# Side-chain replacements in a nanobody modeled against a Helicobacter DUF2147 protein

## Target and starting design

The target is a DUF2147 domain-containing protein from an unclassified Helicobacter, possibly a single domain of it. The site consists mostly of strands and loops, with hydrophobic side chains beside an asparagine-rich stretch.

Target sequence: MKIIIYLIIFAMQLFADTKINENDINGIWEIPEEIEGFASIGEIFTQDKIAHAYAFAYAKKAGDKLVPRILDDENKNANNLKGKIFLSNLEFNGKKWVNGRIYNPNNGGVYYAEAHLSQDKNTLFIKTSIDSFGIIGITLKWYRIQDTKYTPLNHDEVIMIDELKENK

Starting nanobody: QVQLQESGGGLVQPGGSLRLSCAASGSLFSHSTMGWYRQAPGKQREQVATITVDGGTNYADSVKGRFTISRDNAKNTVYLQMNSLKPEDTAVYYCNAELQFPFGRKLDSWGQGTQVTVSS

Structure prediction before any mutation:
Amino acid sequence: MKIIIYLIIFAMQLFADTKINENDINGIWEIPEEIEGFASIGEIFTQDKIAHAYAFAYAKKAGDKLVPRILDDENKNANNLKGKIFLSNLEFNGKKWVNGRIYNPNNGGVYYAEAHLSQDKNTLFIKTSIDSFGIIGITLKWYRIQDTKYTPLNHDEVIMIDELKENK
Amino acid sequence: QVQLQESGGGLVQPGGSLRLSCAASGSLFSHSTMGWYRQAPGKQREQVATITVDGGTNYADSVKGRFTISRDNAKNTVYLQMNSLKPEDTAVYYCNAELQFPFGRKLDSWGQGTQVTVSS
Repeated sequence: MKIIIYLIIFAMQLFADTKINENDINGIWEIPEEIEGFASIGEIFTQDKIAHAYAFAYAKKAGDKLVPRILDDENKNANNLKGKIFLSNLEFNGKKWVNGRIYNPNNGGVYYAEAHLSQDKNTLFIKTSIDSFGIIGITLKWYRIQDTKYTPLNHDEVIMIDELKENK
Repeated sequence: QVQLQESGGGLVQPGGSLRLSCAASGSLFSHSTMGWYRQAPGKQREQVATITVDGGTNYADSVKGRFTISRDNAKNTVYLQMNSLKPEDTAVYYCNAELQFPFGRKLDSWGQGTQVTVSS
């Protein structure tokens, strides 16, 4: 009984202290793909208060597990994102990440992005839109991965997708 | 929010021509594959022609060589030029804007439709 009471109190304290901080977005994320049961694996990292996302691995679902896959020609667009920052310019405002830009490999377009975390910090909601006010858009859901079998790239090896390199 | 305005339908004799137009908002147009679909009474809606942002086209076999899809980016307008019309082309024609978002997510916007009737 006492151990159960301590676990309940500990869990209640964790939920009571769920403030979102600038670095909470960082980590390894499951990025669901168009084809059901497939995912890209990406990392979000923050440099100079800007959060960036790139893909570095691929997986498929086998029951409740993600297992590695080698990307074949059927998913060329996901191949084009490996080692490339495709979501950038995310700035934390004290509550959520704003002013982001996201590259769509399907049509080469660059869209607006804004992100917020779930209270347990394990789901990332990314509102992507064609307009700066977020009126015409959809929300993507990415899921945090705690599994240590995924090793992200060295950030020196990661490059920005050309379409995100704004010159104007 | 998003508006597609179709025009150019009507009654035409077999062998005749019509040109359908669909105007869209600039942001919708610049991010969308545009398309024409049709639905005859008692039939399912079918794709007639599509045109990507980069100008790539696709046609149903039943209209190849007779219909031409084009887009005018300055006017945010897509066209369907319909030549050598046949009675089986009689249908309501719908404009579609397909917005593709990252990772295969899509939103479709549809016009209200315009009637094309091919009859003597």

All structures are computed, and every statement about binding is a prediction from a modeled interface, not a measurement. Numbering is sequential along each chain and follows no antibody scheme.

The nanobody initially engages through its CDR3 loop, with support from His31 in CDR1 and Val2 in the framework. Each variant is built on the best design so far, the incumbent, and compared with it. Replacements always refer to the nanobody.

## Leu28Met + Phe101Trp + Pro102Tyr

The prediction for this variant is a large setback. In the incumbent, Phe101 lies among target Tyr111, Thr128, Ile130 and Ile138, Pro102 meets target Ile102, Asn104 and Tyr111, and Leu28 grazes target Ile130. The variant has no reliable placement. Enlarging adjacent CDR3 residues may crowd the site, but no replacement is isolated.

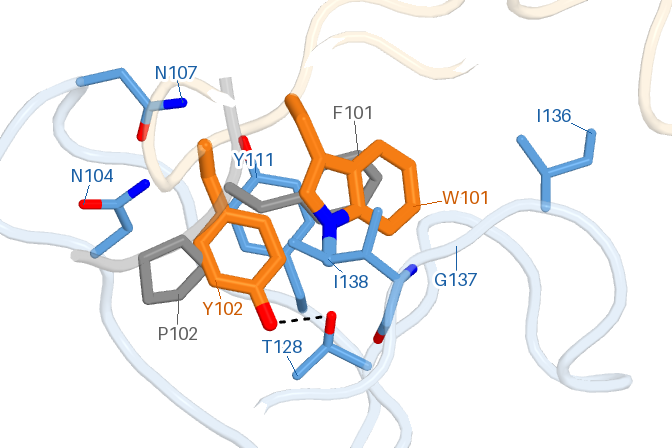
Phe101Trp and Pro102Tyr near target Asn104, Tyr111 and Ile138, with old side chains gray, new ones orange and target residues blue. Here and below, any dashes link polar atoms that lie close in one sampled model; some don't hold up in repeat predictions, and the text doesn't count them.

## Phe101Arg + Pro102Leu + Lys106Gln

Against the incumbent, this variant is predicted to bind far more weakly. Its position on the target is uncertain. Arginine brings charge to the largely nonpolar surroundings of Phe101, and leucine removes proline's backbone restraint. Either could matter more than changing Lys106, which only brushes target Glu34.

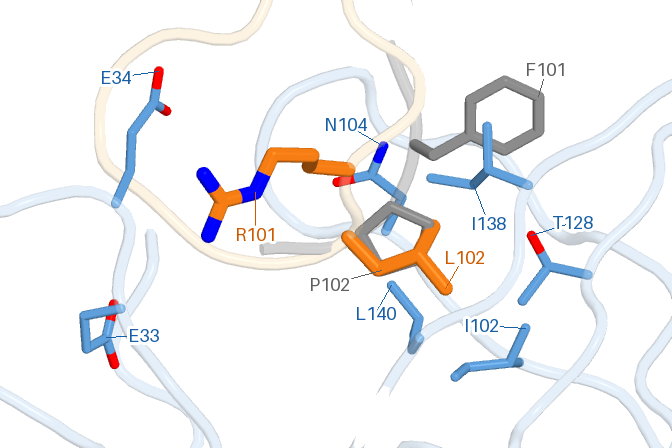
Phe101Arg and Pro102Leu near target Ile102, Thr128 and Ile138.

## Phe103Leu

Phe103Leu makes the modeled interaction much weaker. In CDR3, Phe103 rests against target Ile31, Leu81 and Phe86 and shares a backbone hydrogen bond with target Glu34. The leucine variant finds no dependable binding mode, suggesting that this hydrophobic patch needs the size or flat face of the ring.

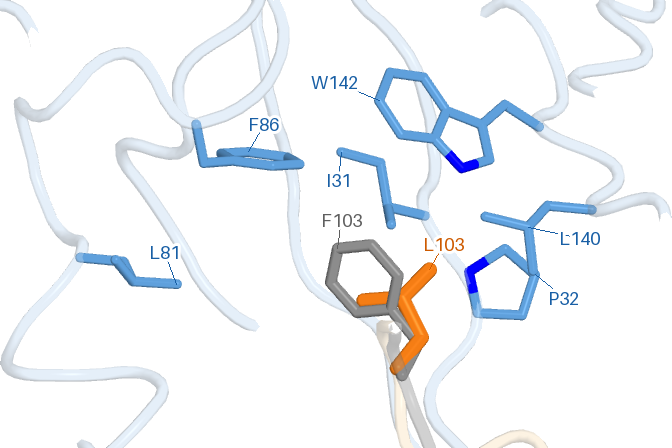
Phe103Leu near target Ile31, Leu81, Phe86 and Leu140.

## Gly104Ile

For Gly104Ile, the computed result is a large setback. This CDR3 glycine makes only glancing contact with target Glu34 and Asn106, yet the variant cannot be placed with confidence. A branched side chain may lack room or prevent a backbone bend that glycine allows.

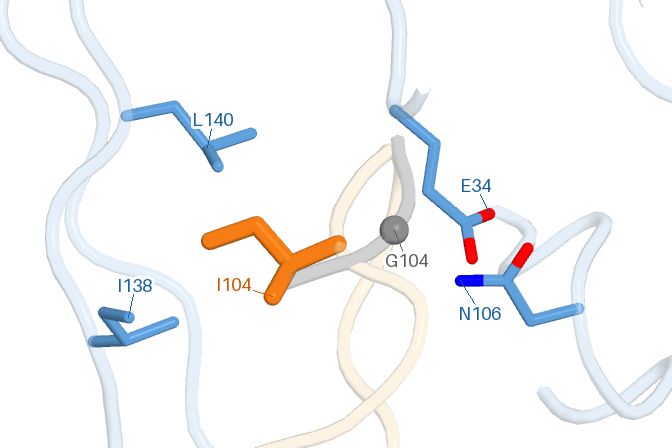
Gly104Ile near target Glu34, Asn106 and Ile138.

## Leu99Tyr

The Leu99Tyr variant is expected to bind far less well than the incumbent. Leu99, early in CDR3, makes a nonpolar contact with target Ile130. No reliable complex emerges with tyrosine, whose longer, hydroxyl-tipped ring may not fit the same space.

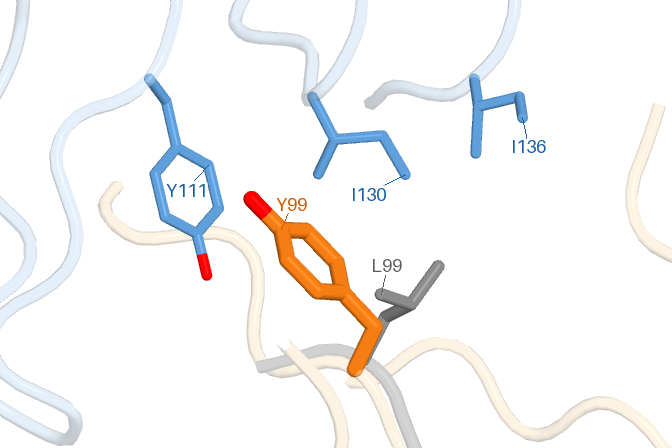
Leu99Tyr, overlaid on the earlier design's pose, near target Tyr111, Ile130 and Ile136.

## His31Met + Phe101Leu + Lys106Arg

Together, these replacements greatly weaken the predicted interaction. The variant, which has no settled position, gives up the His31 ring against target Tyr111 and Ile130 as well as the broadly engaged Phe101 ring. Lys106Arg conserves charge at the periphery. The individual effects cannot be separated here.

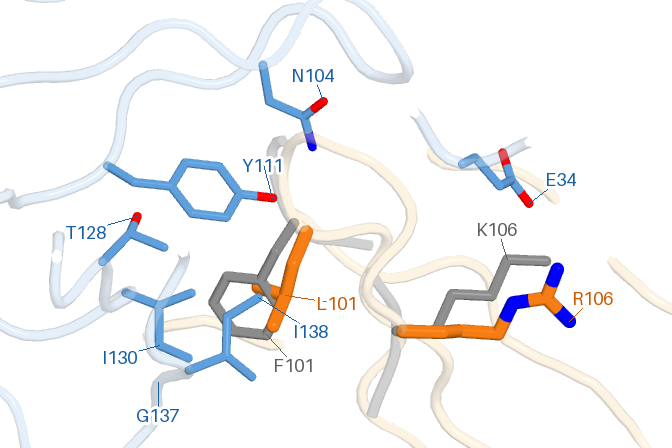
Phe101Leu and Lys106Arg, overlaid on the earlier design's pose, near target Glu34, Tyr111 and Ile138.

## His31Lys

The prediction for His31Lys is an improvement, and the variant becomes the incumbent. Lysine keeps the contact with target Tyr111, gives up Ile130 and forms a hydrogen bond from its backbone to target Asn107. The backbone of nanobody Phe101 also gains a bond to target Asn104. Since both bonds use the nanobody's main chain, the benefit may come from reseating the loops more than from the charge.

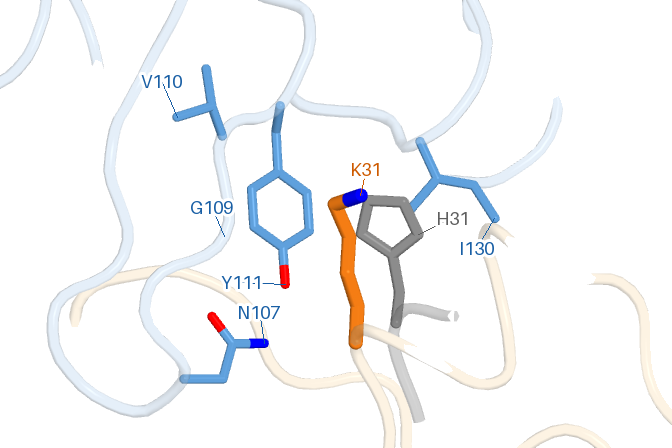
His31Lys near target Asn107, Tyr111 and Ile130.

## Lys31Ile

Compared with the new incumbent, the Lys31Ile variant is predicted to bind more weakly. Isoleucine touches target Tyr111 and Ile130, but the backbone bonds from position 31 to target Asn107 and from Phe101 to target Asn104 disappear. Extra hydrophobic contact apparently does not compensate.

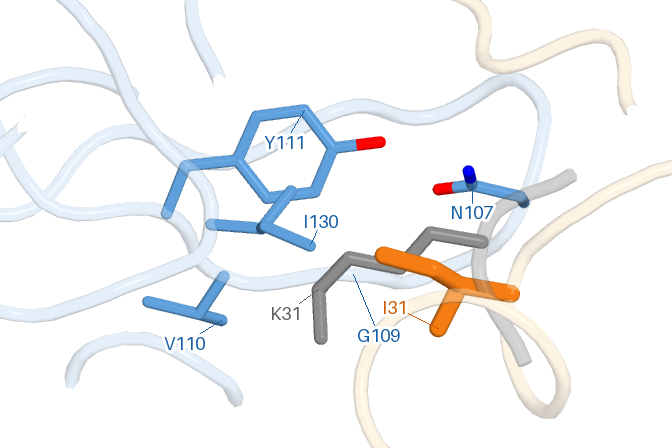
Lys31Ile near target Asn107, Tyr111 and Ile130.

## Leu28Glu + Asp54Gly + Asp108Asn

This combination weakens the modeled interaction. Glu28 retains leucine's contact with target Ile130 and reaches Ile136, while nanobody positions 54 and 108 have no persistent contact before or after. Phe101 gains target Ile130, but the backbone bonds from Lys31 and Phe101 to the target asparagines are again lost. That may explain the decline, though the responsible replacement is unknown.

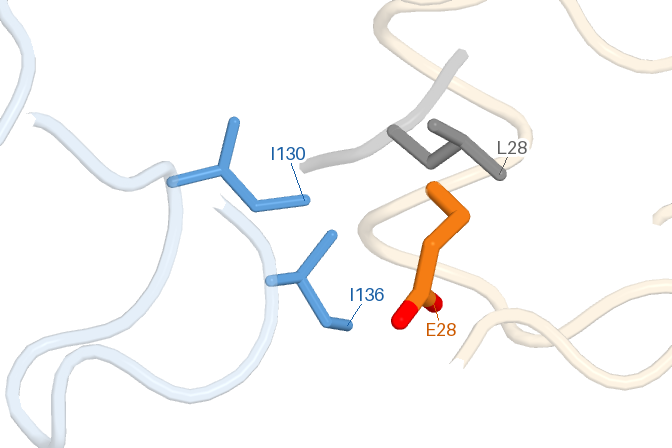
Leu28Glu near target Ile130 and Ile136.

## Leu28Glu + Lys31His + Thr52Leu

The computed result is an improvement, and all three replacements carry forward in the new incumbent. Glu28 stays against target Ile130. The restored His31 contacts target Tyr111 and Ile130 and hydrogen-bonds to the backbone of target Val110, in place of the Lys31 bond to Asn107.

CDR2 now joins the interface. Leu52 lies against target Asn107, where threonine had no lasting contact. Nanobody Val53 forms a backbone-to-backbone bond with Asn107 and touches target Gly109, and Asp54 meets target Gly108. These gains appear to outweigh the loss of the Leu99 contact with target Ile130, the Arg105 contact with target Ile138 and the Phe101 bond to target Asn104. Leu52 is a plausible cause, but it is not tested alone.

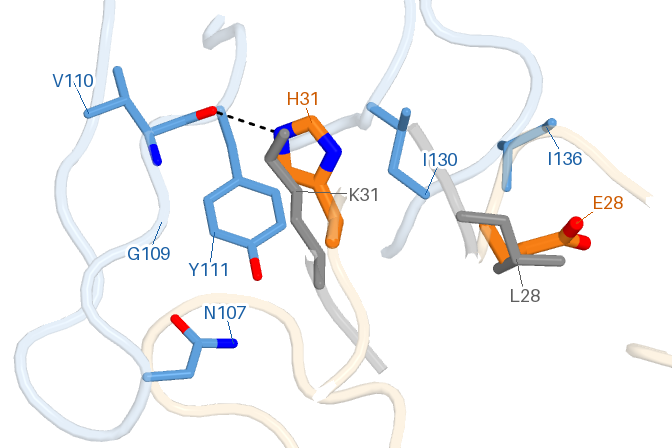
Lys31His and Leu28Glu near target Val110, Tyr111 and Ile130.

## Gly104Trp

The Gly104Trp variant is predicted to bind far more weakly than this incumbent. Glycine only skims target Glu34 and Ile138, and tryptophan leaves the complex poorly defined. As with isoleucine, added bulk or reduced backbone freedom may disrupt CDR3.

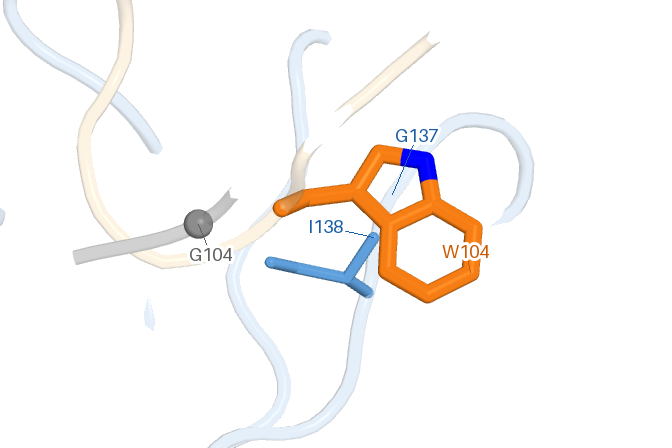
Gly104Trp, overlaid on the earlier design's pose, near target Gly137 and Ile138.

## Ser27Asp + Val53Ile + Pro102Ala

These replacements make the predicted interaction much weaker. Asp27 lacks serine's faint contacts with target Ile130 and Ile136. Ile53 adds target Gly108 but loses the backbone bond to Asn107. Ala102 keeps target Tyr111 and Thr128 and gains a backbone bond to Asn104, but no longer reaches target Ile102.

Elsewhere, nanobody Glu28 and Leu52 lose their contacts and Gln100 loses its bond to target Asn104, while Leu99, Gln100 and Phe101 gain others. The rearrangement suggests poorer seating of the loops, without identifying a single cause.

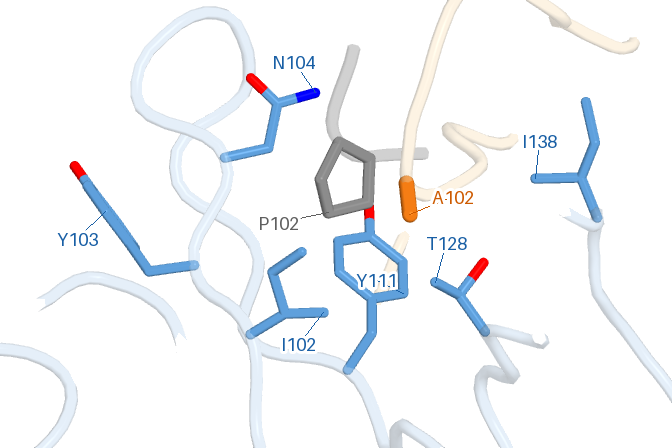
Pro102Ala near target Ile102, Asn104, Tyr111 and Thr128.

## Phe101Leu

For Phe101Leu alone, the prediction is a large setback. Phe101 spans target Tyr111, Thr128 to Ile130 and Ile136 to Ile138, whereas the variant has no trustworthy placement. Leucine is also hydrophobic, so the ring's size and shape appear to be what matters.

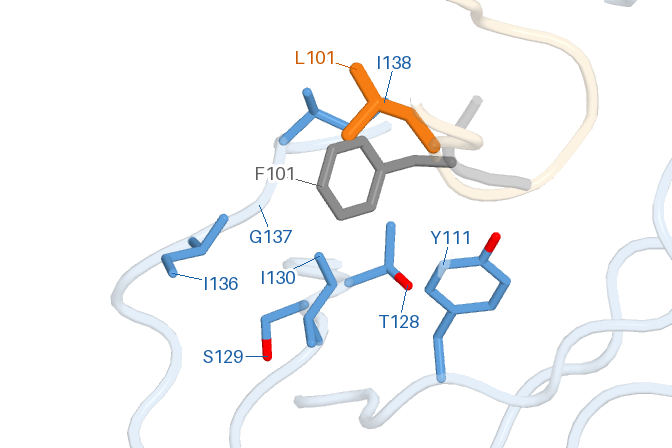
Phe101Leu, overlaid on the earlier design's pose, near target Tyr111, Thr128, Ile130 and Ile138.

## Val53Ile + Asp54Tyr + Phe101Ile

This variant is expected to bind far more weakly than the incumbent. No convincing complex forms. It enlarges both CDR2 residues that bond to the backbone of target Asn107 and again removes the Phe101 ring. The Phe101Leu result suggests that the latter could suffice, but CDR2 may contribute.

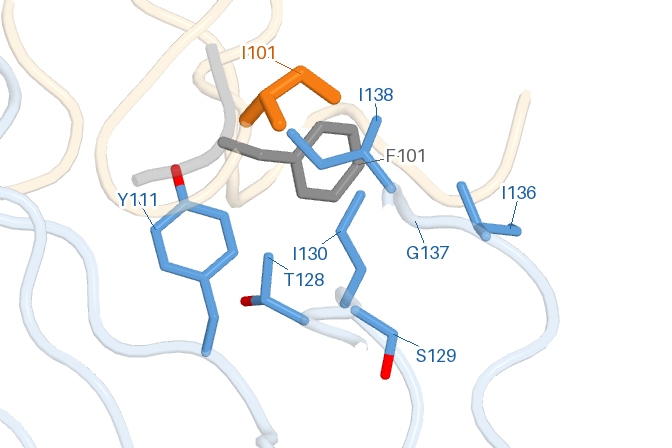
Phe101Ile, overlaid on the earlier design's pose, near target Tyr111, Ile130 and Ile138.

## Asp54Leu

Asp54Leu greatly weakens the modeled interaction. Asp54 bonds backbone to backbone with target Asn107, touches Gly108 and sits near the like charge of target Glu163. Leucine would remove that repulsion, yet the variant cannot be positioned reliably. The contacts do not explain this; aspartate may help shape the CDR2 turn.

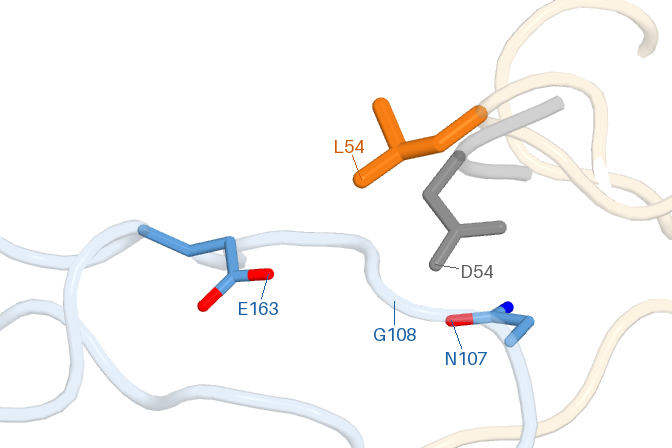
Asp54Leu near target Asn107, Gly108 and Glu163.

## Val53Ile + Pro102Glu + Gly104Asn

The computed result for this combination is a large setback. The variant has no well-defined binding mode. Glutamate puts charge where proline meets target Ile102 and Tyr111, asparagine restricts the lightly contacting glycine position, and isoleucine adds bulk beside target Asn107. Any of these could be responsible.

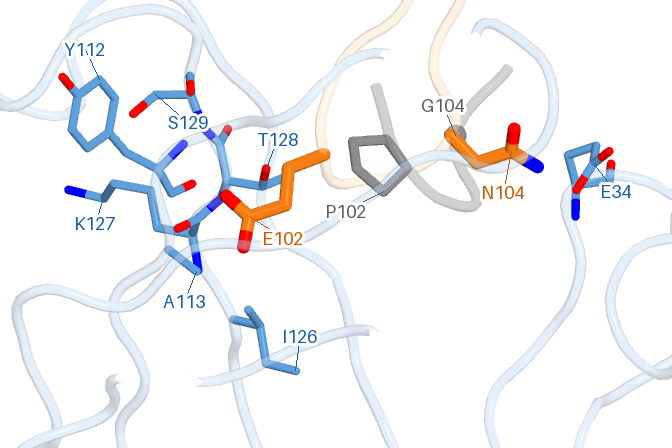
Pro102Glu and Gly104Asn, overlaid on the earlier design's pose, near target Glu34, Ile126 and Thr128.

## Pro102Phe

The Pro102Phe variant is predicted to bind far more weakly than the incumbent. Proline fits among target Ile102, Asn104, Tyr111 and Thr128, while phenylalanine yields no credible placement. Variants with smaller, larger and charged residues here all fare poorly, consistent with a need for proline's compact, rigid ring, although only this replacement is tested alone.

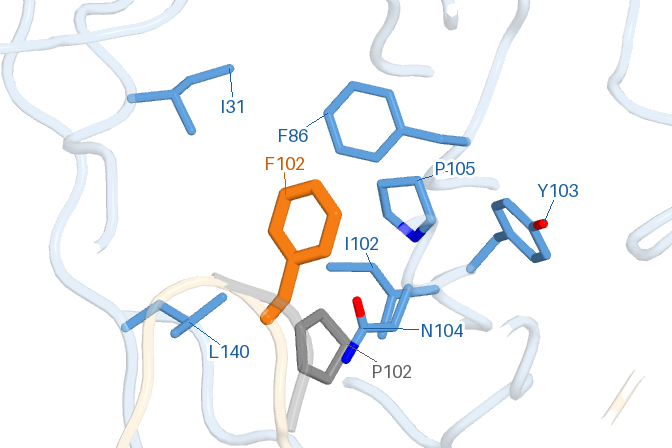
Pro102Phe near target Phe86, Ile102 and Asn104.

## Overall best design

The best design is the Leu28Glu + Lys31His + Thr52Leu variant, which differs from the start only by Leu28Glu + Thr52Leu. It is predicted to bind far better than the starting nanobody, with moderate confidence in the modeled interface.

Final sequence: QVQLQESGGGLVQPGGSLRLSCAASGSEFSHSTMGWYRQAPGKQREQVATILVDGGTNYADSVKGRFTISRDNAKNTVYLQMNSLKPEDTAVYYCNAELQFPFGRKLDSWGQGTQVTVSS

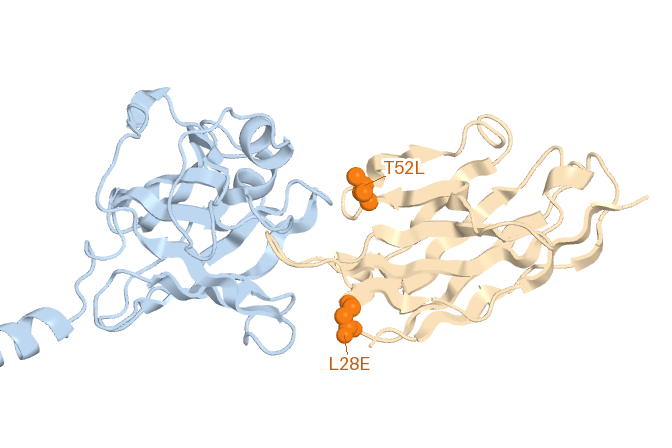
The final complex, with the target pale blue, the nanobody pale orange and side chains that differ from the start as orange spheres.

## What the predictions favor at this site

The predictions favor an intact CDR3 core. Nanobody Phe101 supplies a ring between target Tyr111, Ile130 and Ile138, Pro102 fits against target Ile102 and Tyr111, and Phe103 covers target Ile31, Phe86 and Leu140. Gly104 is best kept despite its minimal contact. The Gln100 backbone hydrogen-bonds to target Asn104, Asn107 and Tyr111.

Around this core, the better designs hydrogen-bond to the target stretch from Asn107 to Val110. Nanobody position 31 does so with histidine or lysine, depending on context. In CDR2, the favored arrangement places Leu52 against target Asn107, with Val53 and Asp54 bonding to that residue's backbone. Glu28 is compatible with target Ile130, but its own benefit is unproven.

The models argue against shrinking either phenylalanine to leucine, replacing Pro102, adding bulk at 104 or introducing tyrosine at 99. They also disfavor isoleucine in place of Lys31 and leucine in place of Asp54, so added hydrophobicity alone is a poor guide at this site.